# Reading a nanobody interface with a plasmid stabilization protein

An aspartate projects from a helix of the target, a plasmid stabilization protein from Hyphomicrobiales, offering its negative charge to the nanobody's CDR2 loop. CDR3 meets a target strand and a largely hydrophobic helical surface.

Target sequence: MTAKPIVPRQSARGDVENAVDYYAHTAGAQIAIGFIDALQSTYTLIAERPASGSLRYAYELGLLDLRCTTIRGFPYVIFYLERADHVDVWRVLHAKQDIPAWLQGSEASDQLRI

Starting nanobody: QWQLVESGGGLVQAGGSLRLSCTASGFTFSTAVMGWYRQTAGNEREWVAFITTRGNAYYADSVKGRFTISRDNAKNTVYLQMNSLKPEDTAVYYCAATRGIEDGGYYWYRTYWGQGTPVTVSS

Computed backbone of the complex, before any changes:
């Protein structure tokens, strides 16, 4: 089985930068490094099995193919869409942020049109 | 193709100061989290400080208040100002860069290391 490459959007890369700053500030550098390692492991799982992610938000928000996977050991969720030749990673968000409101905003609708 | 080059190490008496520099090439410096680590003989490498892409700085407890990390993105350089040096600060100091790369169809976060610059603090 050939893994699909992970292609994070600019927004997802920015979300990761925000999370690193957050953990470095609140919990220390070792925890921030641990977040990066956990993110990398989760990207590998998604690349190998893109259909394994949850459709938890897809129906509720009208985004039928949007999948999510929680980063083990951290309260962060990776949102992605499986494309024919790659995994299109949209966001990496804290689970307690208002994820449904974000997904219902014009930004999420614009991402779907791309 | 990437390179990290440390400089500014040397011999200094306790209570003195040194400024380490690390100049980067071969990658987009502004997208990397830059850090300093140190290693003494027979021990594992110890984290000292890092500075995020947004310029926020973080320090190990053993150096807090004495060391300052900064970055100059225009010069692709990260600095470590070391004040009030102690003999226990004696180590080889390594510059490190952590950034996202696309490799082999995967997106990876990789840490790249310099060759190190020795610092000796005598009593």
């Amino acid at each position: 089985m050939t893994a699909k490459p992970i292609v994070p959007r600019q927004s997802a890369r920015g979300d990761v930068e925000n999370a690193v700053d957050y953990y470095a500030h609140t919990a220390g550098a070792q925890i921030a490094i641990g977040f990066i390692d956990a993110l990398q492991s989760t990207y590998t799982l998604i690349a190998e099995r893109p259909a394994s992610g949850s459709l938890r938000y897809a129906y509720e928000l009208g985004l039928l193919d949007l999948r999510c996977t929680t980063i083990r050991g951290f309260p962060y969720v990776i949102f992605y869409l499986e494309r024919a030749d790659h995994v299109d990673v949209w966001r990496v968000l804290h689970a307690k942020q208002d994820i449904p409101a974000w997904l219902q905003g014009s930004e999420a609708s614009d991402q779907l049109r791309i | 193709q990437w390179q990290l080059v440390e400089s500014g190490g040397g011999l200094v008496q306790a209570g003195g100061s040194l400024r380490l520099s690390c100049t980067a090439s071969g990658f987009t410096f502004s997208t990397a989290v830059m850090g300093w680590y140190r290693q003494t003989a027979g021990n594992e490498r110890e984290w000292v400080a890092f500075i995020t892409t947004r310029g926020n700085a973080y320090y190990a407890d053993s150096v807090k208040g004495r060391f300052t990390i900064s970055r100059d993105n225009a010069k692709n350089t990260v600095y470590l100002q070391m004040n009030s040096l102690k003999p226990e600060d004696t180590a080889v100091y390594y510059c490190a860069a952590t950034r996202g790369i696309e490799d082999g169809g995967y997106y990876w976060y990789r840490t790249y290391w310099g060759q190190g610059t020795p610092v000796t603090v005598s009593s």

The structures and the effects judged at their interfaces are all computed, not measured. Numbering is sequential along each chain, not an antibody scheme. Each candidate makes its swaps in the best design so far, initially the starting nanobody.

## The CDR2 face and the CDR3 backbone

What do R54Q and G105P do together? Binder Arg54 forms a salt bridge with target Asp21 and a hydrogen bond with Asn18, while binder Gly105 bonds backbone to backbone with target Ile6.

Prediction: Predicted affinity decreases, and no reliable binding arrangement emerges. Glutamine lacks arginine's charge, and proline restricts the backbone and has no amide hydrogen, so either could be responsible.

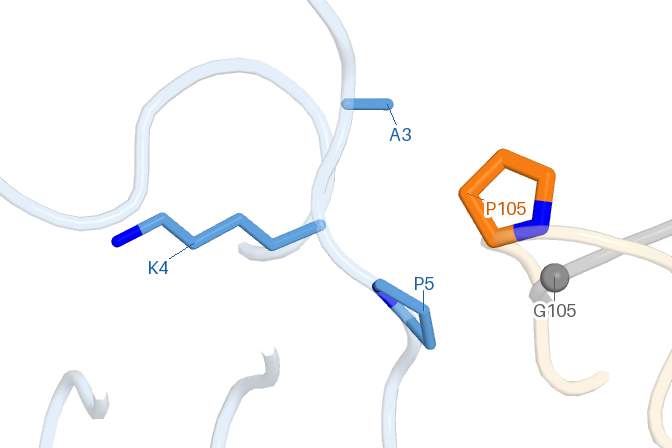
G105P beside target Ala3, Lys4 and Pro5, with the old residue gray, the new one orange and the target blue. Dashes in these pictures mark polar contacts in a single prediction; the text counts only contacts that most of the models share.

How does a candidate with F50V, Y58M and G105W fare? Binder Phe50 rests against target Ala24 and Ala29. Binder Tyr58 covers target Ala24 and His25 and bonds to the Asp21 backbone, and binder Gly105 pairs with target Ile6.

Prediction: It is predicted to bind more weakly, with uncertain placement. Losing the aromatic rings may loosen the fit, or tryptophan may crowd CDR3.

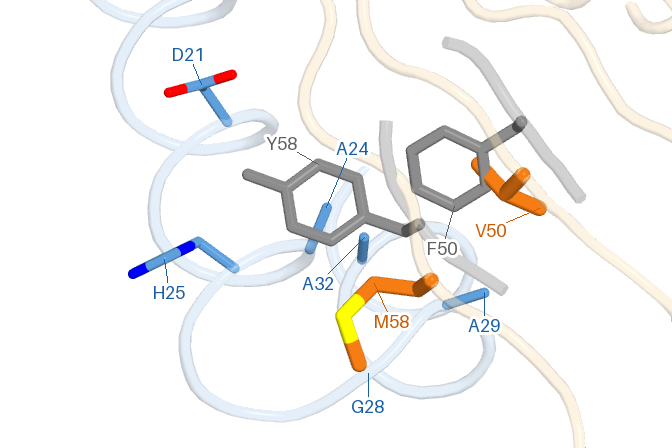
Y58M and F50V near target Asp21, Ala24, His25 and Ala29.

What about F50E alone, replacing the ring that lies against target Ala24 and Ala29?

Prediction: Predicted affinity decreases. The new contacts are unresolved, but a carboxylate probably suits this patch poorly, since alanine methyl groups cannot compensate for burying a charge.

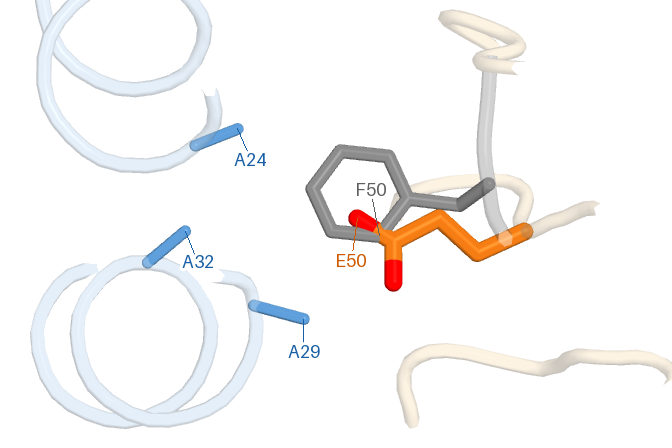
F50E with target Ala24, Ala29 and Ala32.

What follows from R54Y and G105N, where the arginine engages target Asn18 and Asp21 and the glycine bonds to target Ile6?

Prediction: Weaker binding is predicted, without a dependable structure. Tyrosine cannot form the salt bridge, and asparagine may alter the loop's turn, but their effects cannot be separated.

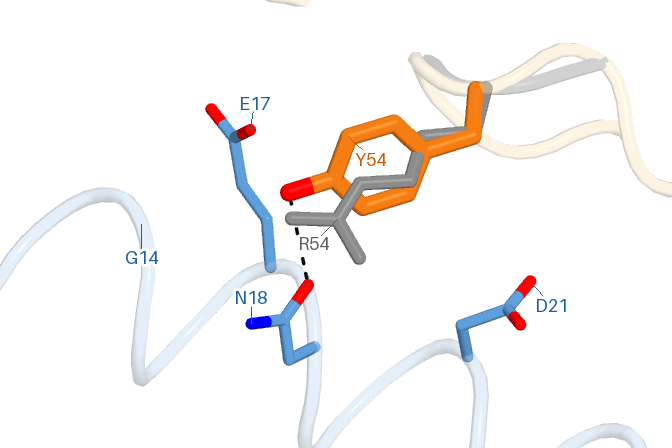
R54Y facing target Gly14, Glu17, Asn18 and Asp21.

How do T53S, G105A and Y109H affect binding? Binder Thr53 grazes target Glu17, and binder Gly105 pairs with target Ile6. Binder Tyr109 sits among target Val16, Ile36 and Leu39, its backbone bonding to Gln40.

Prediction: Predicted affinity decreases, and the contacts become uncertain. A smaller, more polar histidine may fill the hydrophobic patch less well, though the other swaps could contribute.

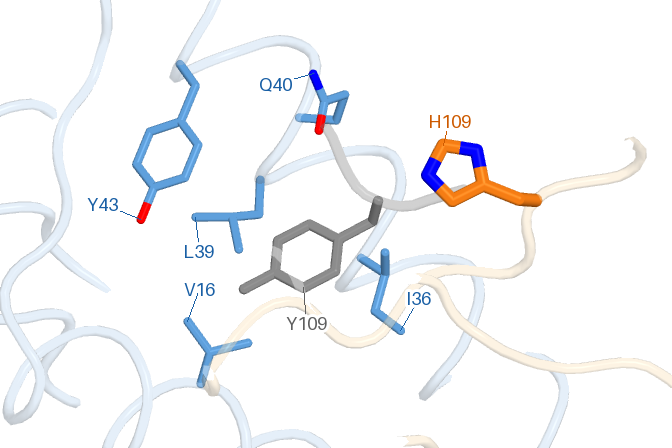
Y109H laid onto the earlier design's pose, near target Val16, Ile36, Leu39 and Gln40.

## Charged partners and aromatic contacts

What happens with R54K and N56D? Binder Arg54 reaches target Asn18 and Asp21, and binder Asn56 just brushes that aspartate.

Prediction: The candidate is predicted to bind more weakly and cannot be placed reliably. Lysine keeps the charge but not arginine's hydrogen-bonding geometry, and the new Asp56 may repel target Asp21.

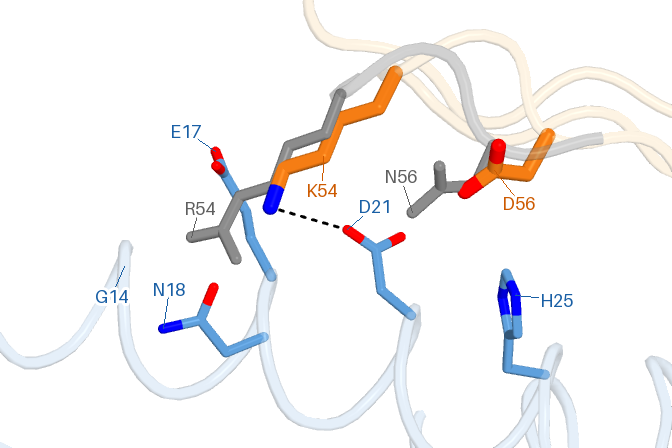
R54K and N56D near target Glu17, Asn18, Asp21 and His25.

What does R54G do on its own, removing the side chain that meets target Asn18 and Asp21?

Prediction: Computed affinity decreases. No trustworthy complex results, but this isolated swap suggests that the arginine's polar contacts matter, or that glycine leaves the loop too flexible.

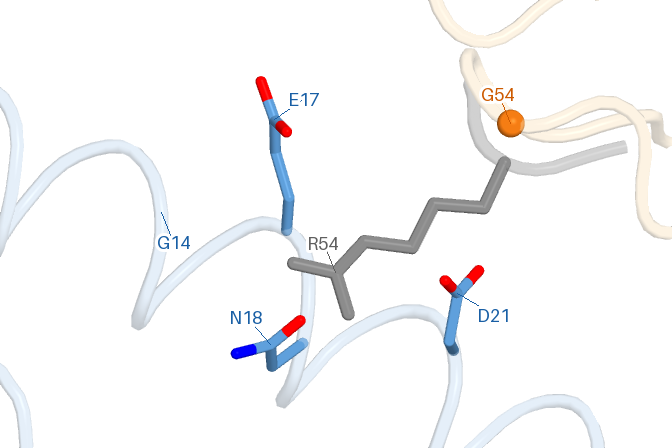
R54G opposite target Glu17, Asn18 and Asp21.

Where do F50R, T52V and Y106H lead? Binder Phe50 covers target Ala24 and Ala29, binder Thr52 hydrogen-bonds to target Asp21, and binder Tyr106 touches target Ala3 and Ala47.

Prediction: Binding is expected to weaken, and the geometry is unclear. Plausible causes include putting a charge on the alanine patch and losing threonine's hydroxyl.

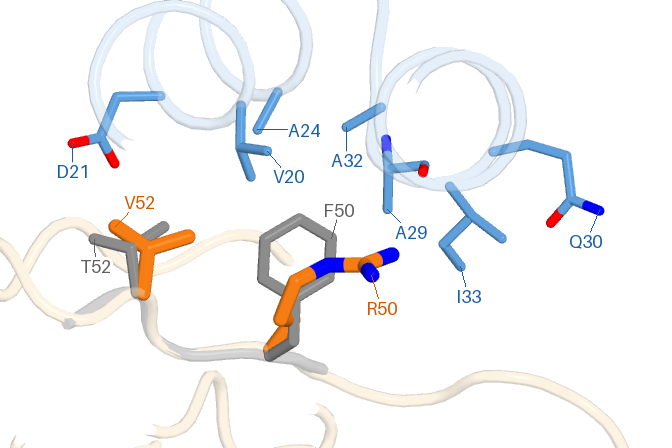
F50R and T52V overlaid on the earlier design's pose, with target Val20, Asp21, Ala24 and Ala29.

How does the pair Y107I and W108Y compare? Binder Tyr107 contacts target Ile6, Pro8, Arg13 and Tyr43, with a backbone bond to Gln40. Binder Trp108 leans on that same glutamine.

Prediction: Predicted affinity decreases, leaving no clear contacts to inspect. Branched isoleucine may be a poor substitute for a flat ring, although neither swap is tested alone.

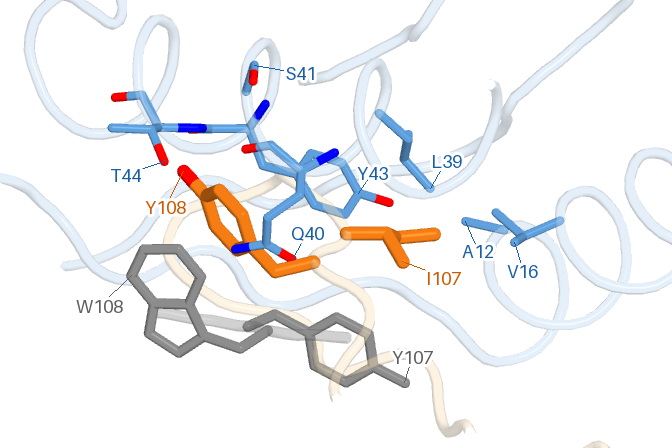
Y107I and W108Y superimposed on the earlier design's pose, near target Leu39, Gln40, Tyr43 and Thr44.

What comes of R54S, Y58L and Y107P? Binder Arg54 and Tyr58 line the target helix between Asn18 and His25, while binder Tyr107 meets target Ile6, Pro8, Arg13 and Tyr43.

Prediction: This candidate is predicted to bind more weakly, in no well-defined orientation. It gives up a positive charge and aromatic surface in both loops, so the cost may be shared.

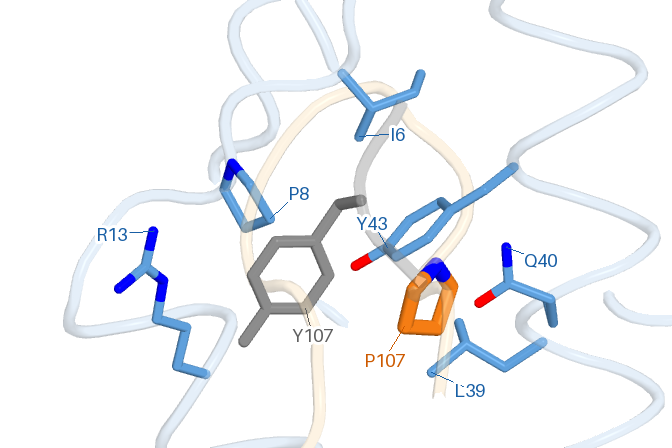
Y107P laid onto the earlier design's pose, among target Ile6, Pro8, Arg13 and Tyr43.

What is the effect of E102D, at the binder glutamate that forms a salt bridge with target Arg13?

Prediction: Modelled affinity decreases, and the aspartate's position is uncertain. Its charge is the same, so the likely problem is the reach of a side chain one carbon shorter.

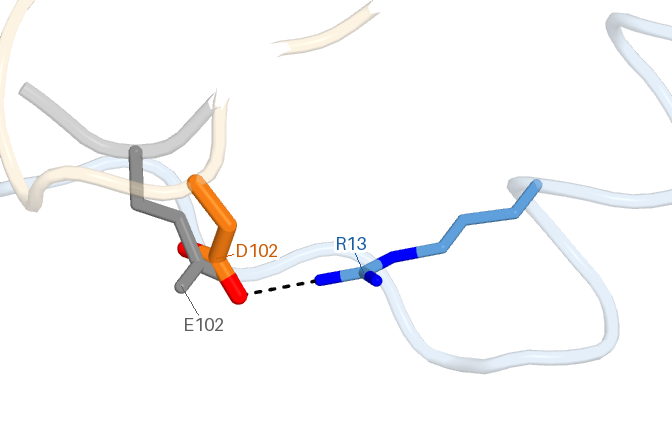
E102D beside target Arg13.

How do T52K, T53R and Y58W play out? Binder Thr52 and Tyr58 hydrogen-bond to target Asp21, the tyrosine also covering Ala24 and His25. Binder Thr53 lightly contacts target Glu17.

Prediction: Predicted affinity decreases, so the starting nanobody remains the best design so far. The complex is poorly defined. Positive charges could complement these acidic residues, but the bulkier side chains may not fit.

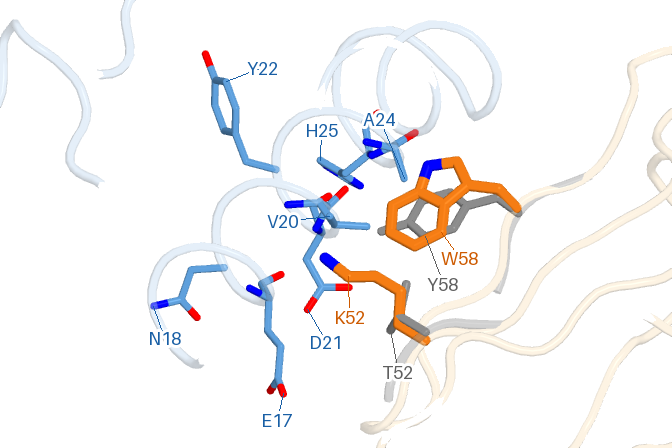
Y58W and T52K overlaid on the earlier design's pose, near target Glu17, Asp21, Ala24 and His25.

## CDR1 and the strand-facing part of CDR3

What do V33N and Y106S bring? Binder Val33 has no consistent target contact, and binder Tyr106 lies against target Ala3 and Ala47.

Prediction: Predicted affinity increases greatly, and both swaps are carried forward. Binder Ser106 touches target Pro5 and hydrogen-bonds to the Ile6 backbone, while binder Asn33 skims target Val20 and Ile36. Binder Phe50 gains contact with target Val20 and Ile33. Binder Tyr107 trades its packing against target Ile6 and its bond to Gln40 for a backbone pairing with Ile6. The small serine may let CDR3 settle along the strand, though V33N could share the credit.

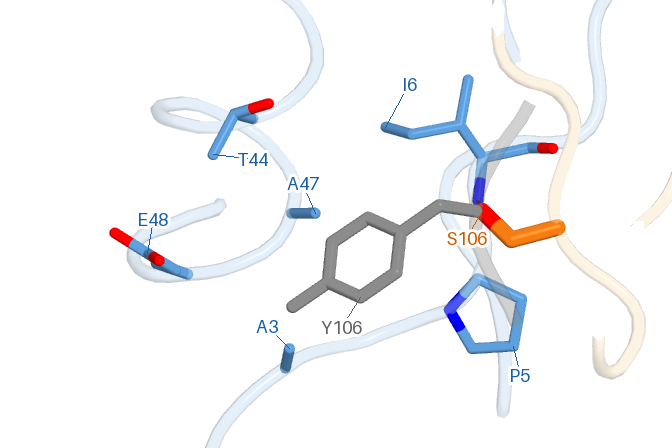
Y106S with target Ala3, Pro5, Ile6 and Ala47.

What does A32F do, at a CDR1 alanine with no regular target contact?

Prediction: The candidate is predicted to bind far more weakly, and the swap is dropped. No reliable arrangement emerges, so contacts offer no explanation. The ring might crowd the nanobody's own loops.

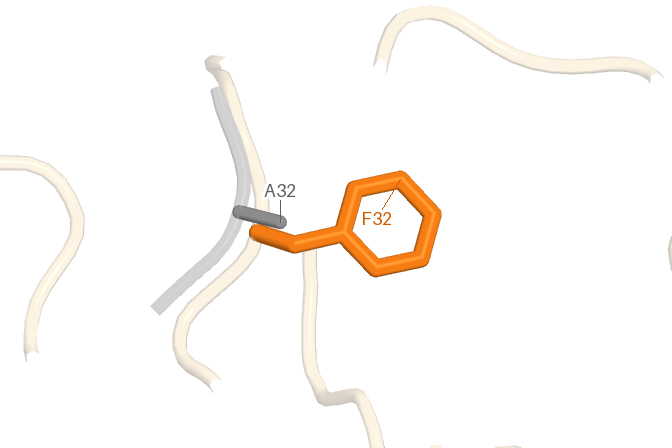
A32F, with no target residue close enough to draw.

How do R99G, Y107F and W108Y fare together? Binder Arg99 has no stable target partner. Binder Tyr107 pairs with target Ile6 and touches Pro8 and Arg13, while binder Trp108 now covers target Gln40, Tyr43 and Thr44.

Prediction: Much tighter binding is predicted, making this the best design so far. Binder Phe107 keeps the tyrosine's contacts and adds target Tyr43. Binder Tyr108 only grazes target Gln40, and binder Gly99 has no lasting contact. Shedding the hydroxyl may seat ring 107 better, and glycine may relax CDR3, but no swap is isolated.

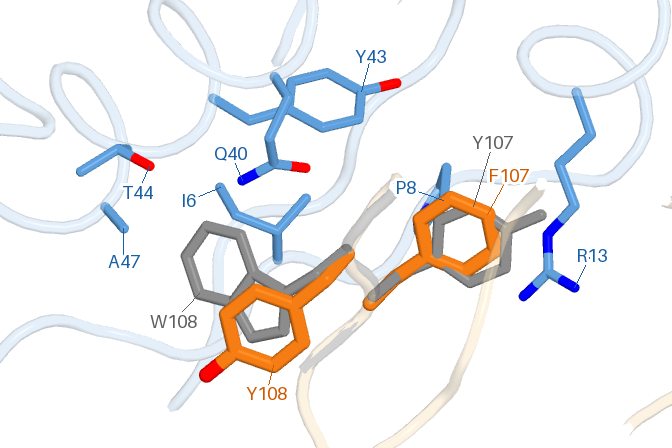
Y107F and W108Y near target Pro8, Arg13, Gln40 and Tyr43.

What results from N33I and F107Y? Binder Asn33 brushes target Val20 and Ile36, and binder Phe107 pairs with target Ile6 while contacting Pro8, Arg13 and Tyr43.

Prediction: Predicted affinity decreases sharply, and neither swap is kept. Binder Ile33 rests against target Val20, but binder Tyr107 loses target Tyr43. The hydroxyl may be awkward in this loop arrangement, although tyrosine did reach Tyr43 in the starting design. Losing Asn33 could also matter.

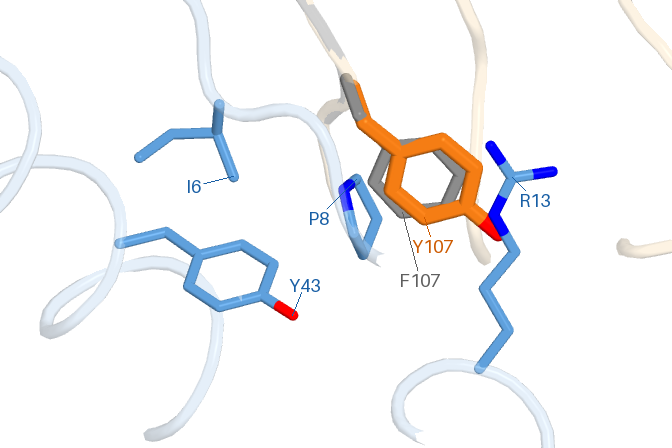
F107Y among target Ile6, Pro8, Arg13 and Tyr43.

## Across the three loops

How does binding respond to R54N, S106Y and F107Y? Binder Arg54 now forms a salt bridge with target Glu17, bonds to Asn18 and touches Asp21. Binder Ser106 meets target Pro5 and Ile6, and binder Phe107 meets target Ile6, Pro8, Arg13 and Tyr43.

Prediction: The candidate is predicted to bind more weakly and is set aside. Binder Asn54 bonds to target Asp21 but no longer reaches Glu17 or Asn18. Binder Tyr106 keeps target Pro5 without the Ile6 bond, and binder Tyr107 again loses target Tyr43. Any of these losses could contribute.

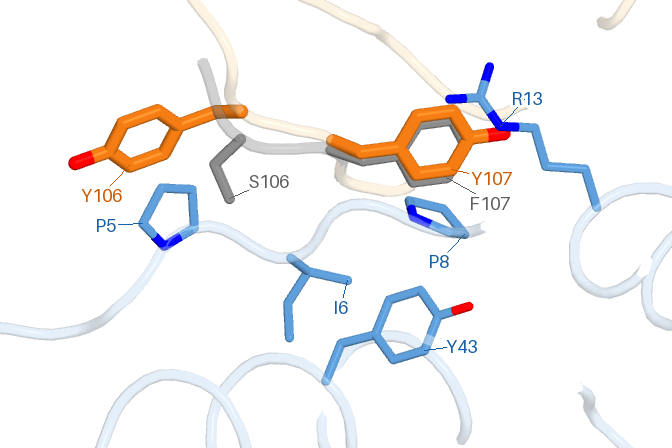
F107Y and S106Y beside target Pro5, Ile6, Pro8, Arg13 and Tyr43.

What does A32F do in the present background, where binder Ala32 still has no consistent target contact?

Prediction: Predicted affinity increases, and the swap is kept. Phe32 makes no regular target contact either, so the effect is probably indirect. Only R99G, Y107F and W108Y distinguish this candidate from the earlier A32F candidate. Perhaps removing the binder's Arg99 leaves room for the ring, but the contacts cannot establish this.

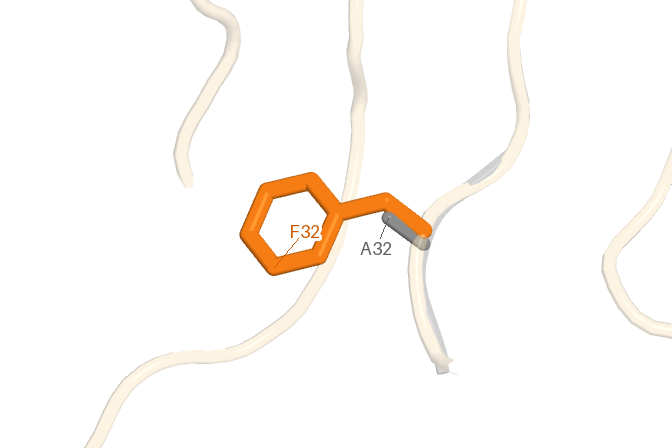
A32F in close-up, with no target residue within drawing distance.

What do T52L, Y58N and S106Y do? Binder Thr52 and Tyr58 hydrogen-bond to target Asp21, with the ring against Ala24 and His25. Binder Ser106 touches target Pro5 and bonds to Ile6.

Prediction: Predicted affinity decreases steeply, and the swaps are discarded. Binder Leu52 only skims target Val20 and Ala24, binder Asn58 grazes target Ala24 and Ala29, and binder Tyr106 retains just target Pro5. Binder Phe50 and Arg54 also lose packing against target Val20 and Asn18, respectively. Missing hydrogen bonds and a looser fit probably combine.

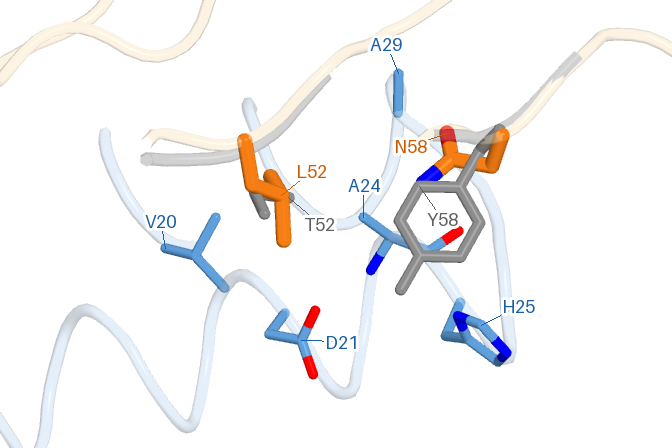
Y58N and T52L near target Val20, Asp21, Ala24, His25 and Ala29.

## The whole interface

The best design overall carries A32F, V33N, R99G, Y106S, Y107F and W108Y, and is predicted to bind far more tightly than the start, with a confidently modelled interface.

Final nanobody: QWQLVESGGGLVQAGGSLRLSCTASGFTFSTFNMGWYRQTAGNEREWVAFITTRGNAYYADSVKGRFTISRDNAKNTVYLQMNSLKPEDTAVYYCAATGGIEDGGSFYYRTYWGQGTPVTVSS

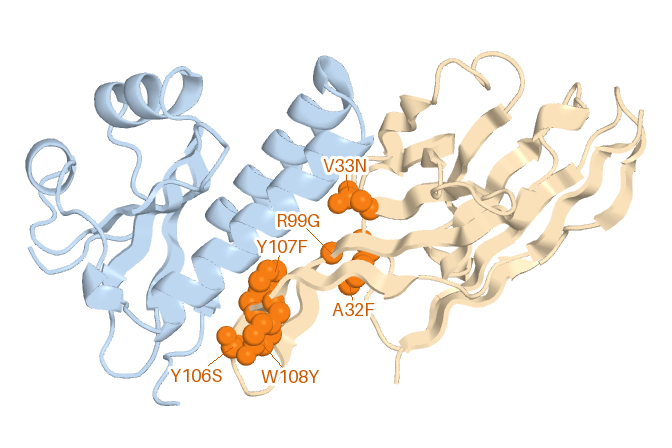
The whole final complex, with the target pale blue, the binder pale orange and side chains that differ from the start as orange spheres.

Around target Glu17, Asn18 and Asp21, the predictions favor hydrogen-bond donors and a long positive side chain, supplied by binder Thr52, Asn56, Tyr58 and Arg54. Beside them, binder Trp47 and Phe50 lay aromatic surface over the patch around target Ala29.

In CDR3, they favor glutamate at 102 to reach target Arg13, a small hydrogen-bonding serine at 106 against the target's Ile6 backbone, and phenylalanine at 107 against target Pro8, Arg13 and Tyr43. Binder Tyr109 covers target Val16, Ile36 and Leu39. Many of these preferences rest on combined swaps, with the most direct evidence at binder positions 50, 54 and 102.

The predictions argue against charge at binder position 50, replacing Arg54, shortening Glu102, restoring tyrosine at 106, or stripping target Asp21 of its partners. Away from the contact surface, they favor a large ring at binder position 32 only alongside the CDR3 swaps R99G, Y107F and W108Y.